The target is a CENP-V/GFA domain-containing protein from Agaricomycetes.

Target sequence: MSHPQEVENKTKVIRGSCFCEGVSYAVTGKPLLSAFCHCTNCQRLTGCPFVHTIHYDFPDFSWTHPEPYISRLSAYGIPSKPWKTRYRCRKCGCTVASHNSRTNHWSVWGAQLGRAEDGTVLNWENVKPTAHIFYGTRMLEINDALGKWEGYEDTSERIVQQ

Starting binder sequence: QLNLNMTREEAIKLAQKLINSPALALLYQVNPEAFEKFVLLLNELMQAKDPDTRKKVIKEIDAAEKEVEAILASPEGKEEARRQ

Predicted structure:
């Protein structure tokens, strides 16, 4: 009976899906990064002022819709970044995940993760962001306690709010 | 000449090798539609759990590699390689 909490955390499976739920995935383990990203690429790709991006190591991501997985997916690469492949649901058009062939990391959108009945994100403590990144191109000021960074957290200039 | 009976772990290693190849980066610049088709096959290889699905995908990758070789050997492919 020593530490059931530690065992559960190592095996916790967190699920996400596109809008129509036809494309789905699971992630496990600790995110490599979880942040609110304000960069212009994210804004243009999604039409959102900022996004919750969560990065995972290669073995921590799996598709969970039926095989063959590609039957429900399309793929897109931004010309200036061909190493990053962005996957979309063929049916509803939602972007769902991306793979970086240089780092072998997967990324997912926090807003697509499973919700409780009250609409809150399930397992929030496991996936909650630690920072706002690429904050210099923000469309609005966010007045929360999270650090704001010109680039990635701890490796770029911190933006000090007045 | 790909091993149709490779394990899931071996299939993941193969897909990672092909995804990171210079040929794939070049393919994107020469023929984006062929790039998309090939990347989707590699994604399936990385993620497929069913051995029969894996065998089918391996055969498709083997055929797709020959198509990629032909595309990159074309005048357009050679010109793009020179620009890189």
């Amino acid at each position: 009976m020593s530490h059931p909490q530690e065992v559960e955390n190592k095996t916790k499976v967190i699920r996400g899906s596109c809008f129509c739920e036809g494309v789905s995935y699971a992630v496990t383990g600790k995110p490599l990064l979880s942040a609110f990203c304000h960069c212009t690429n994210c804004q243009r790709l999604t039409g959102c002022p900022f996004v919750h991006t969560i990065h995972y190591d290669f073995p921590d991501f799996s598709w969970t819709h039926p095989e063959p997985y590609i039957s429900r997916l399309s793929a897109y690469g931004i010309p200036s970044k061909p190493w990053k492949t962005r996957y979309r649901c063929r049916k509803c058009g939602c972007t769902v995940a991306s793979h970086n062939s240089r780092t072998n990391h997967w990324s997912v959108w926090g807003a697509q993760l499973g919700r409780a009945e009250d609409g809150t994100v399930l397992n929030w403590e496991n996936v909650k962001p630690t920072a706002h990144i690429f904050y210099g191109t923000r469309m609005l000021e966010i007045n929360d306690a999270l650090g704001k960074w010109e680039g990635y957290e701890d490796t770029s200039e911190r933006i000090v709010q007045q | 000449q790909l091993n149709l009976n490779m394990t899931r772990e071996e299939a993941i290693k193969l897909a990672q090798k092909l995804i990171n190849s210079p040929a794939l980066a070049l393919l994107y610049q020469v023929n984006p539609e062929a790039f998309e088709k090939f990347v989707l096959l590699l994604n399936e290889l990385m993620q497929a759990k069913d051995p029969d699905t894996r065998k089918k995908v391996i055969k498709e990758i083997d055929a797709a590699e020959k198509e990629v070789e032909a595309i990159l050997a074309s005048p357009e492919g050679k010109e793009e390689a020179r620009r890189q």

All structures and binding outcomes here are computed predictions, and none has been measured in an experiment.

What does E36D, in the binder's third helix, do in round 1?

Result: Predicted affinity falls. Glu36 packs against the target's Ala75 and hydrogen-bonds to its backbone, whereas the aspartate variant cannot be placed on the target with confidence. Aspartate keeps the charge but is one carbon shorter, so it may fail to reach that backbone.

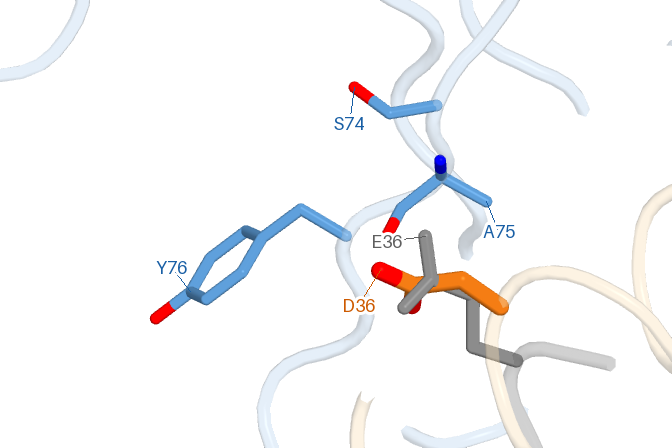
E36D near the target's Ser74, Ala75 and Tyr76, with the old side chain gray, the new one orange and target residues blue. Each close-up shows one of several predicted models, with close polar atoms joined by dashes; the text follows the consensus of the predictions, so the two can differ.

Round 2 tries E44L in the same helix. How does leucine compare with glutamate?

Result: Predicted affinity drops, and the binder's position becomes uncertain. Glu44 lies near the like charge of the target's Glu67, but it also rests against Pro68 and Tyr69 and hydrogen-bonds to the backbone of Tyr69 and Ile70. Leucine's side chain cannot make such bonds, which probably matter more than the repulsion.

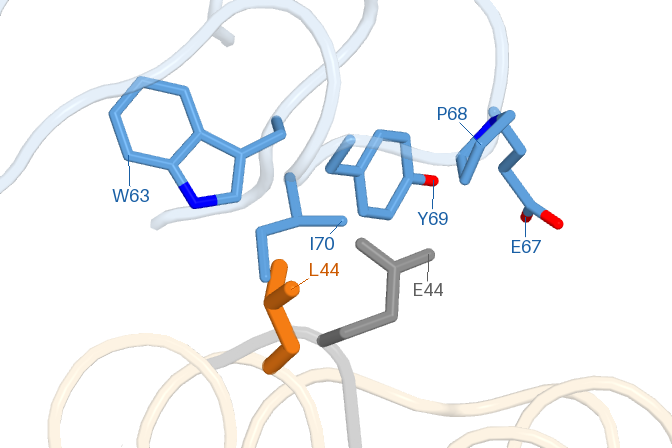
E44L beside the target's Glu67, Pro68, Tyr69 and Ile70.

What follows from I12M, in the first helix, in round 3?

Result: Predicted affinity holds steady, so the starting design remains the incumbent. Methionine leans on the target's Phe58 as isoleucine does, and either greasy chain seems to suit that ring. A new hydrogen bond from binder Thr53 to target Glu67 brings no evident benefit.

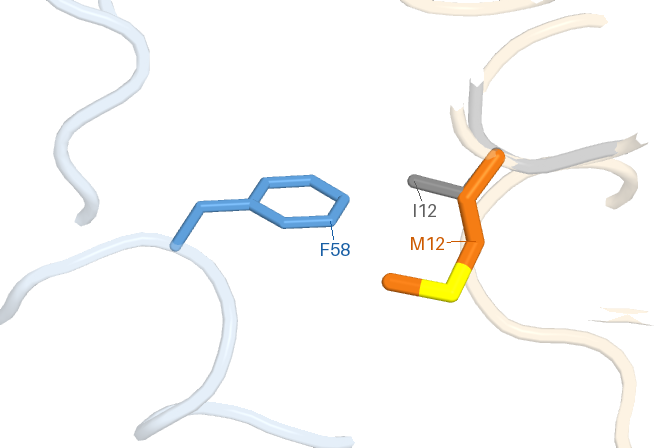
I12M beside the target's Phe58.

Round 4 brings Y28H to the second helix. What comes of a smaller ring?

Result: Predicted affinity rises, and this design becomes the incumbent. Histidine keeps tyrosine's hydrogen bond to the backbone of target Gly77 and its packing with Gly77 and Pro79, while letting go of Ile78. Elsewhere, binder Gln16 gains a bond to the backbone of target Ser101, and binder Lys49 loses its backbone bond to target Glu67. The compact ring may fit this target loop more comfortably.

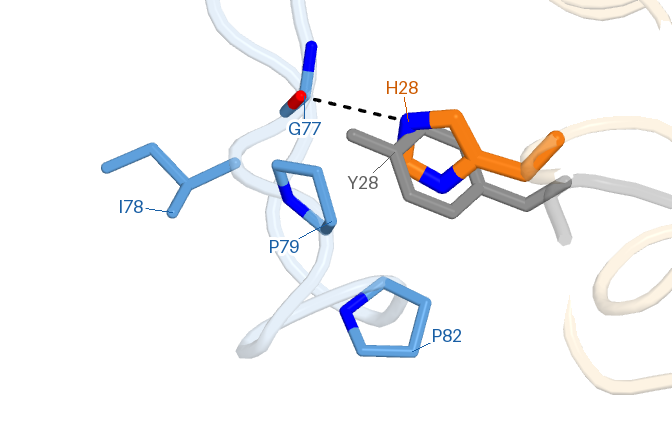
Y28H against the target's Gly77, Ile78 and Pro79.

And what of its neighbour, with Q29A in round 5?

Result: There is no real change in predicted affinity, and the substitution is dropped. Gln29 only grazes the target's Pro79, and alanine makes no lasting contact, so little seems at stake. The binder's Lys49 bond returns and its Gln16 bond disappears.

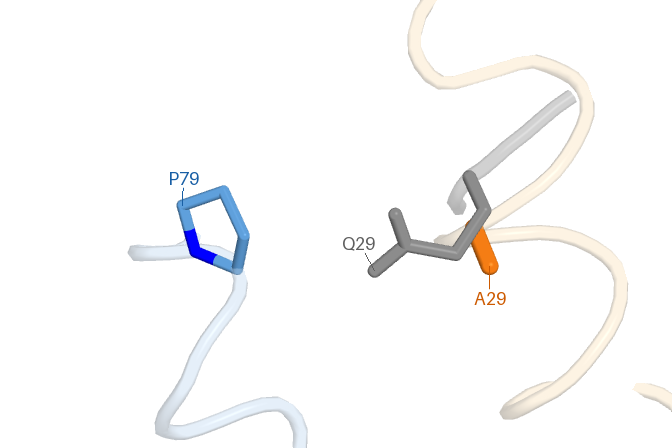
Q29A near the target's Pro79.

How does I19M, in the first helix, fare in round 6?

Result: Up goes predicted affinity, and Met19 joins His28 in the incumbent. Both isoleucine and methionine lie against the target's Ser101. The new contacts are elsewhere: binder Ala25 meets target Pro82, and binder His28 meets target Ile78. Flexible methionine may let the second helix settle closer.

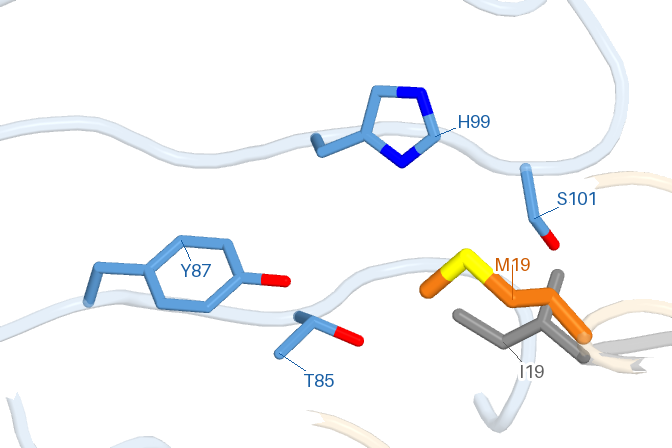
I19M with the target's Thr85, Tyr87, His99 and Ser101.

Round 7 reverses a charge with E36R. What happens?

Result: The substitution lowers predicted affinity. Arginine still touches the target's Ala75 but loses the hydrogen bond to its backbone. Taken with aspartate, this suggests the site needs both glutamate's length and its ability to accept a hydrogen bond.

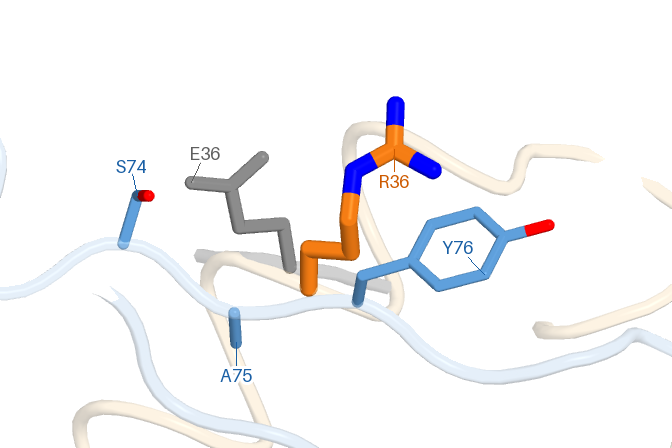
E36R near the target's Ser74, Ala75 and Tyr76.

What does an aromatic ring do in round 8, with I12F?

Result: Predicted affinity falls sharply. Phenylalanine keeps the contact with target Phe58 and also reaches target Asn104, which binder Gln16 stops packing against. Since methionine is tolerated here, the likely trouble is a broad, rigid ring crowding its neighbours.

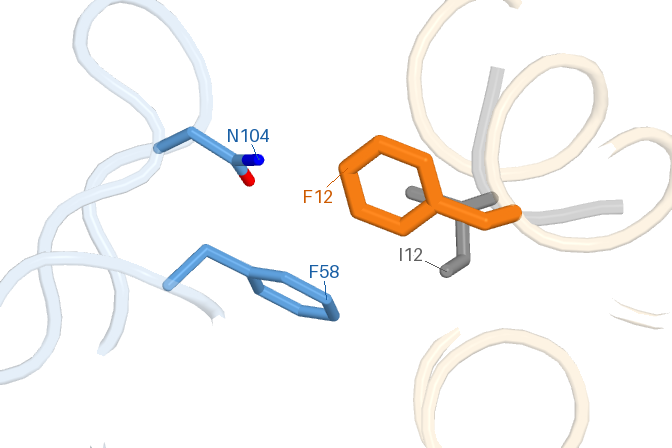
I12F beside the target's Phe58 and Asn104.

Round 9 puts the same ring in the third helix. How does L40F compare?

Result: The fall in predicted affinity is steep, and no reliable binding arrangement emerges. Leu40 nestles among the target's Ile70, Leu73, Ser74, Ala75 and Tyr87. This largely hydrophobic pocket appears shaped for leucine, leaving little room for a ring.

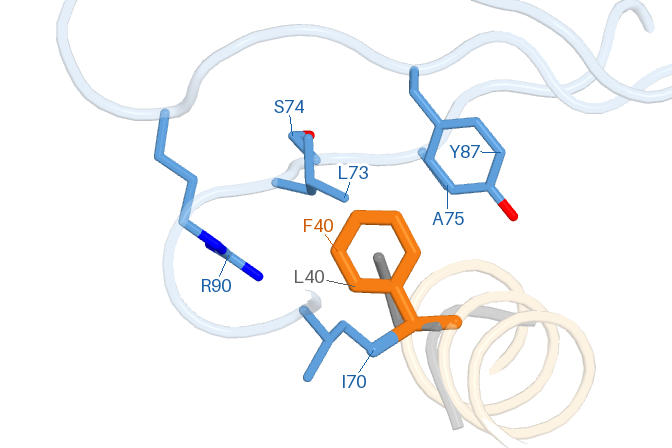
L40F among the target's Ile70, Leu73, Ser74, Ala75 and Tyr87.

In round 10, what does shortening an amide with Q47N in the third helix do?

Result: Predicted affinity declines. In the incumbent, Gln47 lies against the target's Trp63, Tyr69 and Trp106. Asparagine retains Trp63 and Tyr69 but not Trp106, suggesting that the longer neutral chain covers this aromatic patch better.

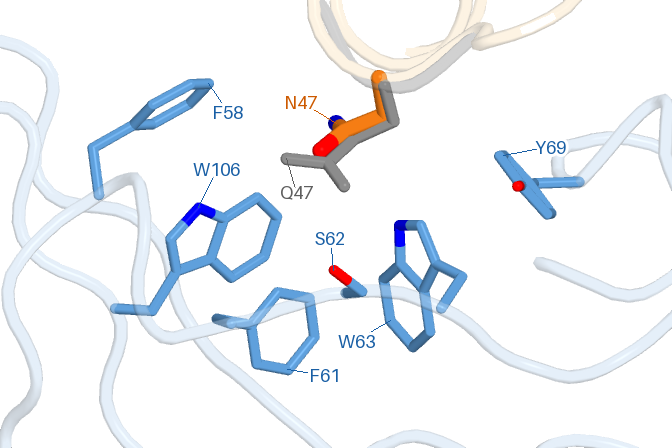
Q47N near the target's Trp63, Tyr69 and Trp106.

Round 11 moves to the loop after that helix. What is the effect of K49S?

Result: Predicted affinity stays level, so lysine remains. Lys49 bonds to target Glu67 through backbone, and serine also hydrogen-bonds to Glu67, so the positive charge seems dispensable. Binder Gln47 slips off target Trp106 here too, which warns against blaming the previous round on that contact alone.

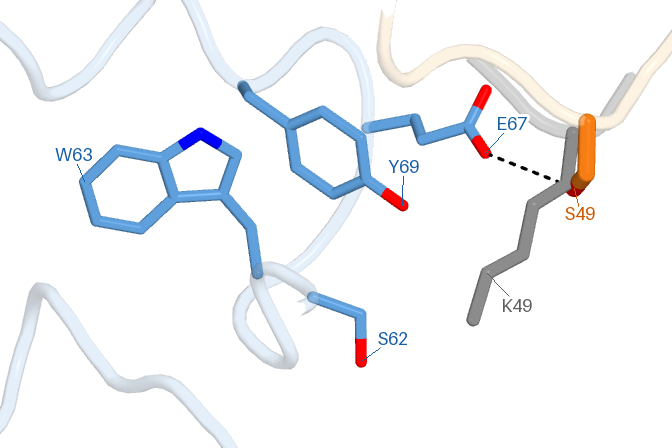
K49S near the target's Ser62 and Glu67.

What about Q47E, which keeps the length and adds a charge, in round 12?

Result: Predicted affinity plunges, and the model cannot settle on where the binder sits. Glutamine's place against target Trp63, Tyr69 and Trp106 is probably a costly one for a carboxylate, which would have to shed water beside electron-rich rings.

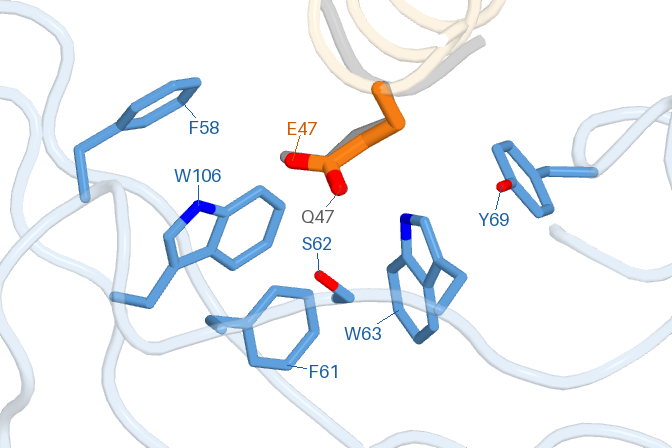
Q47E near the target's Trp63, Tyr69 and Trp106.

Round 13 makes the same exchange in the first helix. What does Q16E do?

Result: Predicted affinity hardly moves, and the incumbent stands. Gln16 bonds to the backbone of target Ser101 and packs against Asn104, while glutamate merely brushes Asn104. These contacts apparently contribute little, so the cost of a charge depends on its surroundings.

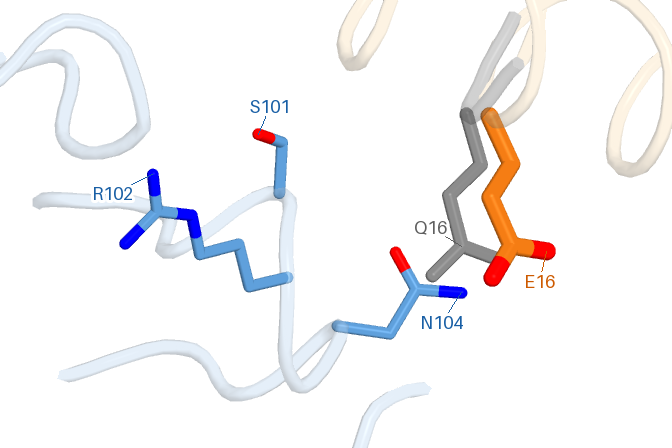
Q16E near the target's Ser101, Arg102 and Asn104.

How does a flexible chain fare in round 14, with L40M?

Result: Predicted affinity falls a long way. Methionine keeps leucine's contacts with target Ile70, Leu73, Ser74 and Ala75 but misses Tyr87. Binder Val39 also leaves Tyr87, and binder His28 leaves target Ile78. Binder Asn43 loses its hydrogen bond to target Trp63 and touches Trp106. As with phenylalanine, hydrophobicity is not enough, and leucine's branched shape seems to matter.

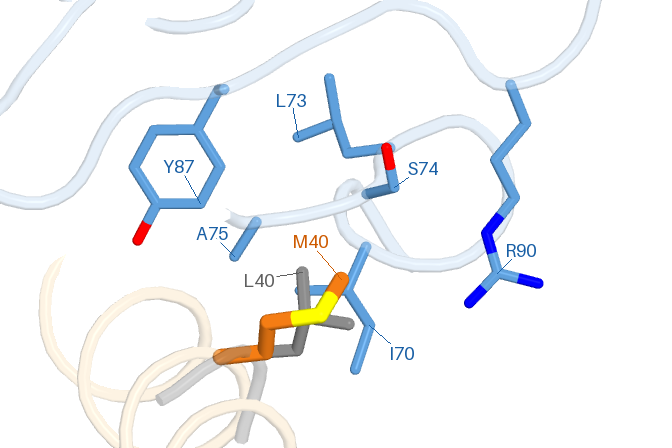
L40M among the target's Ile70, Leu73, Ser74, Ala75 and Tyr87.

Round 15 tries N43M, a turn further along the third helix. What comes of it?

Result: Predicted affinity rises sharply, and the substitution enters the incumbent. Asn43 hydrogen-bonds to target Trp63 and touches Tyr87, whereas methionine packs against Trp63, Tyr87 and Trp106. Filling this aromatic hollow with a pliable nonpolar chain seems to outweigh losing both the hydrogen bond and binder Val39's contact with Tyr87.

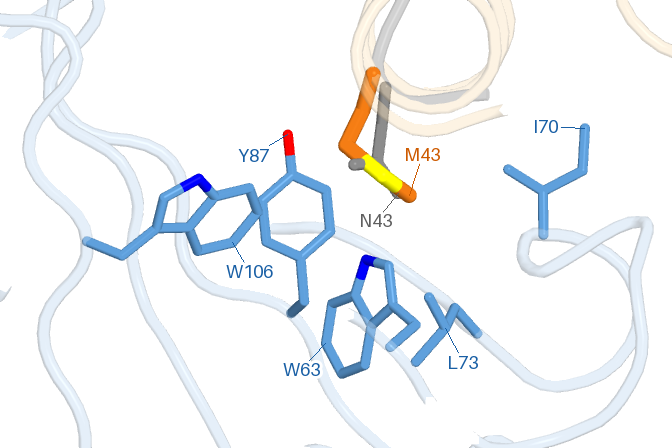
N43M among the target's Trp63, Tyr87 and Trp106.

The best design overall carries I19M/Y28H/N43M. Its interface is modelled with confidence, and its predicted affinity is far above that of the starting binder.

Final binder sequence: QLNLNMTREEAIKLAQKLMNSPALALLHQVNPEAFEKFVLLLMELMQAKDPDTRKKVIKEIDAAEKEVEAILASPEGKEEARRQ

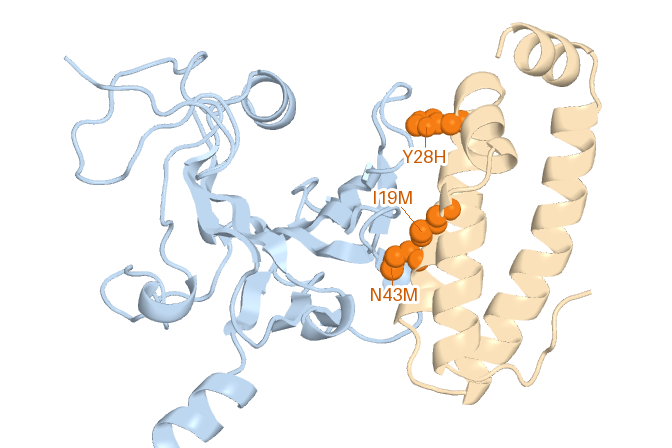
The final complex, with the target pale blue, the binder pale orange and the side chains that differ from the start as orange spheres.

What, then, does this target want? The predictions favor an interface carried by the binder's third helix, with leucine at 40 in the pocket by target Ile70 and Tyr87, methionine at 43 among the aromatic rings, and neutral glutamine at 47 beside them. Glutamates at binder positions 36 and 44 supply hydrogen bonds to the target's backbone.

From the other helices, the predictions favor histidine at 28 against the target's Gly77 loop, methionine at 19 by target Ser101, and isoleucine or methionine at 12 on target Phe58. Binder positions 16, 29 and 49 tolerate the substitutions tried. The changes to avoid are phenylalanine at 12 or 40, methionine at 40, a shorter or charged side chain at 47, and replacements at 36 or 44 that give up the bonds to the target's backbone.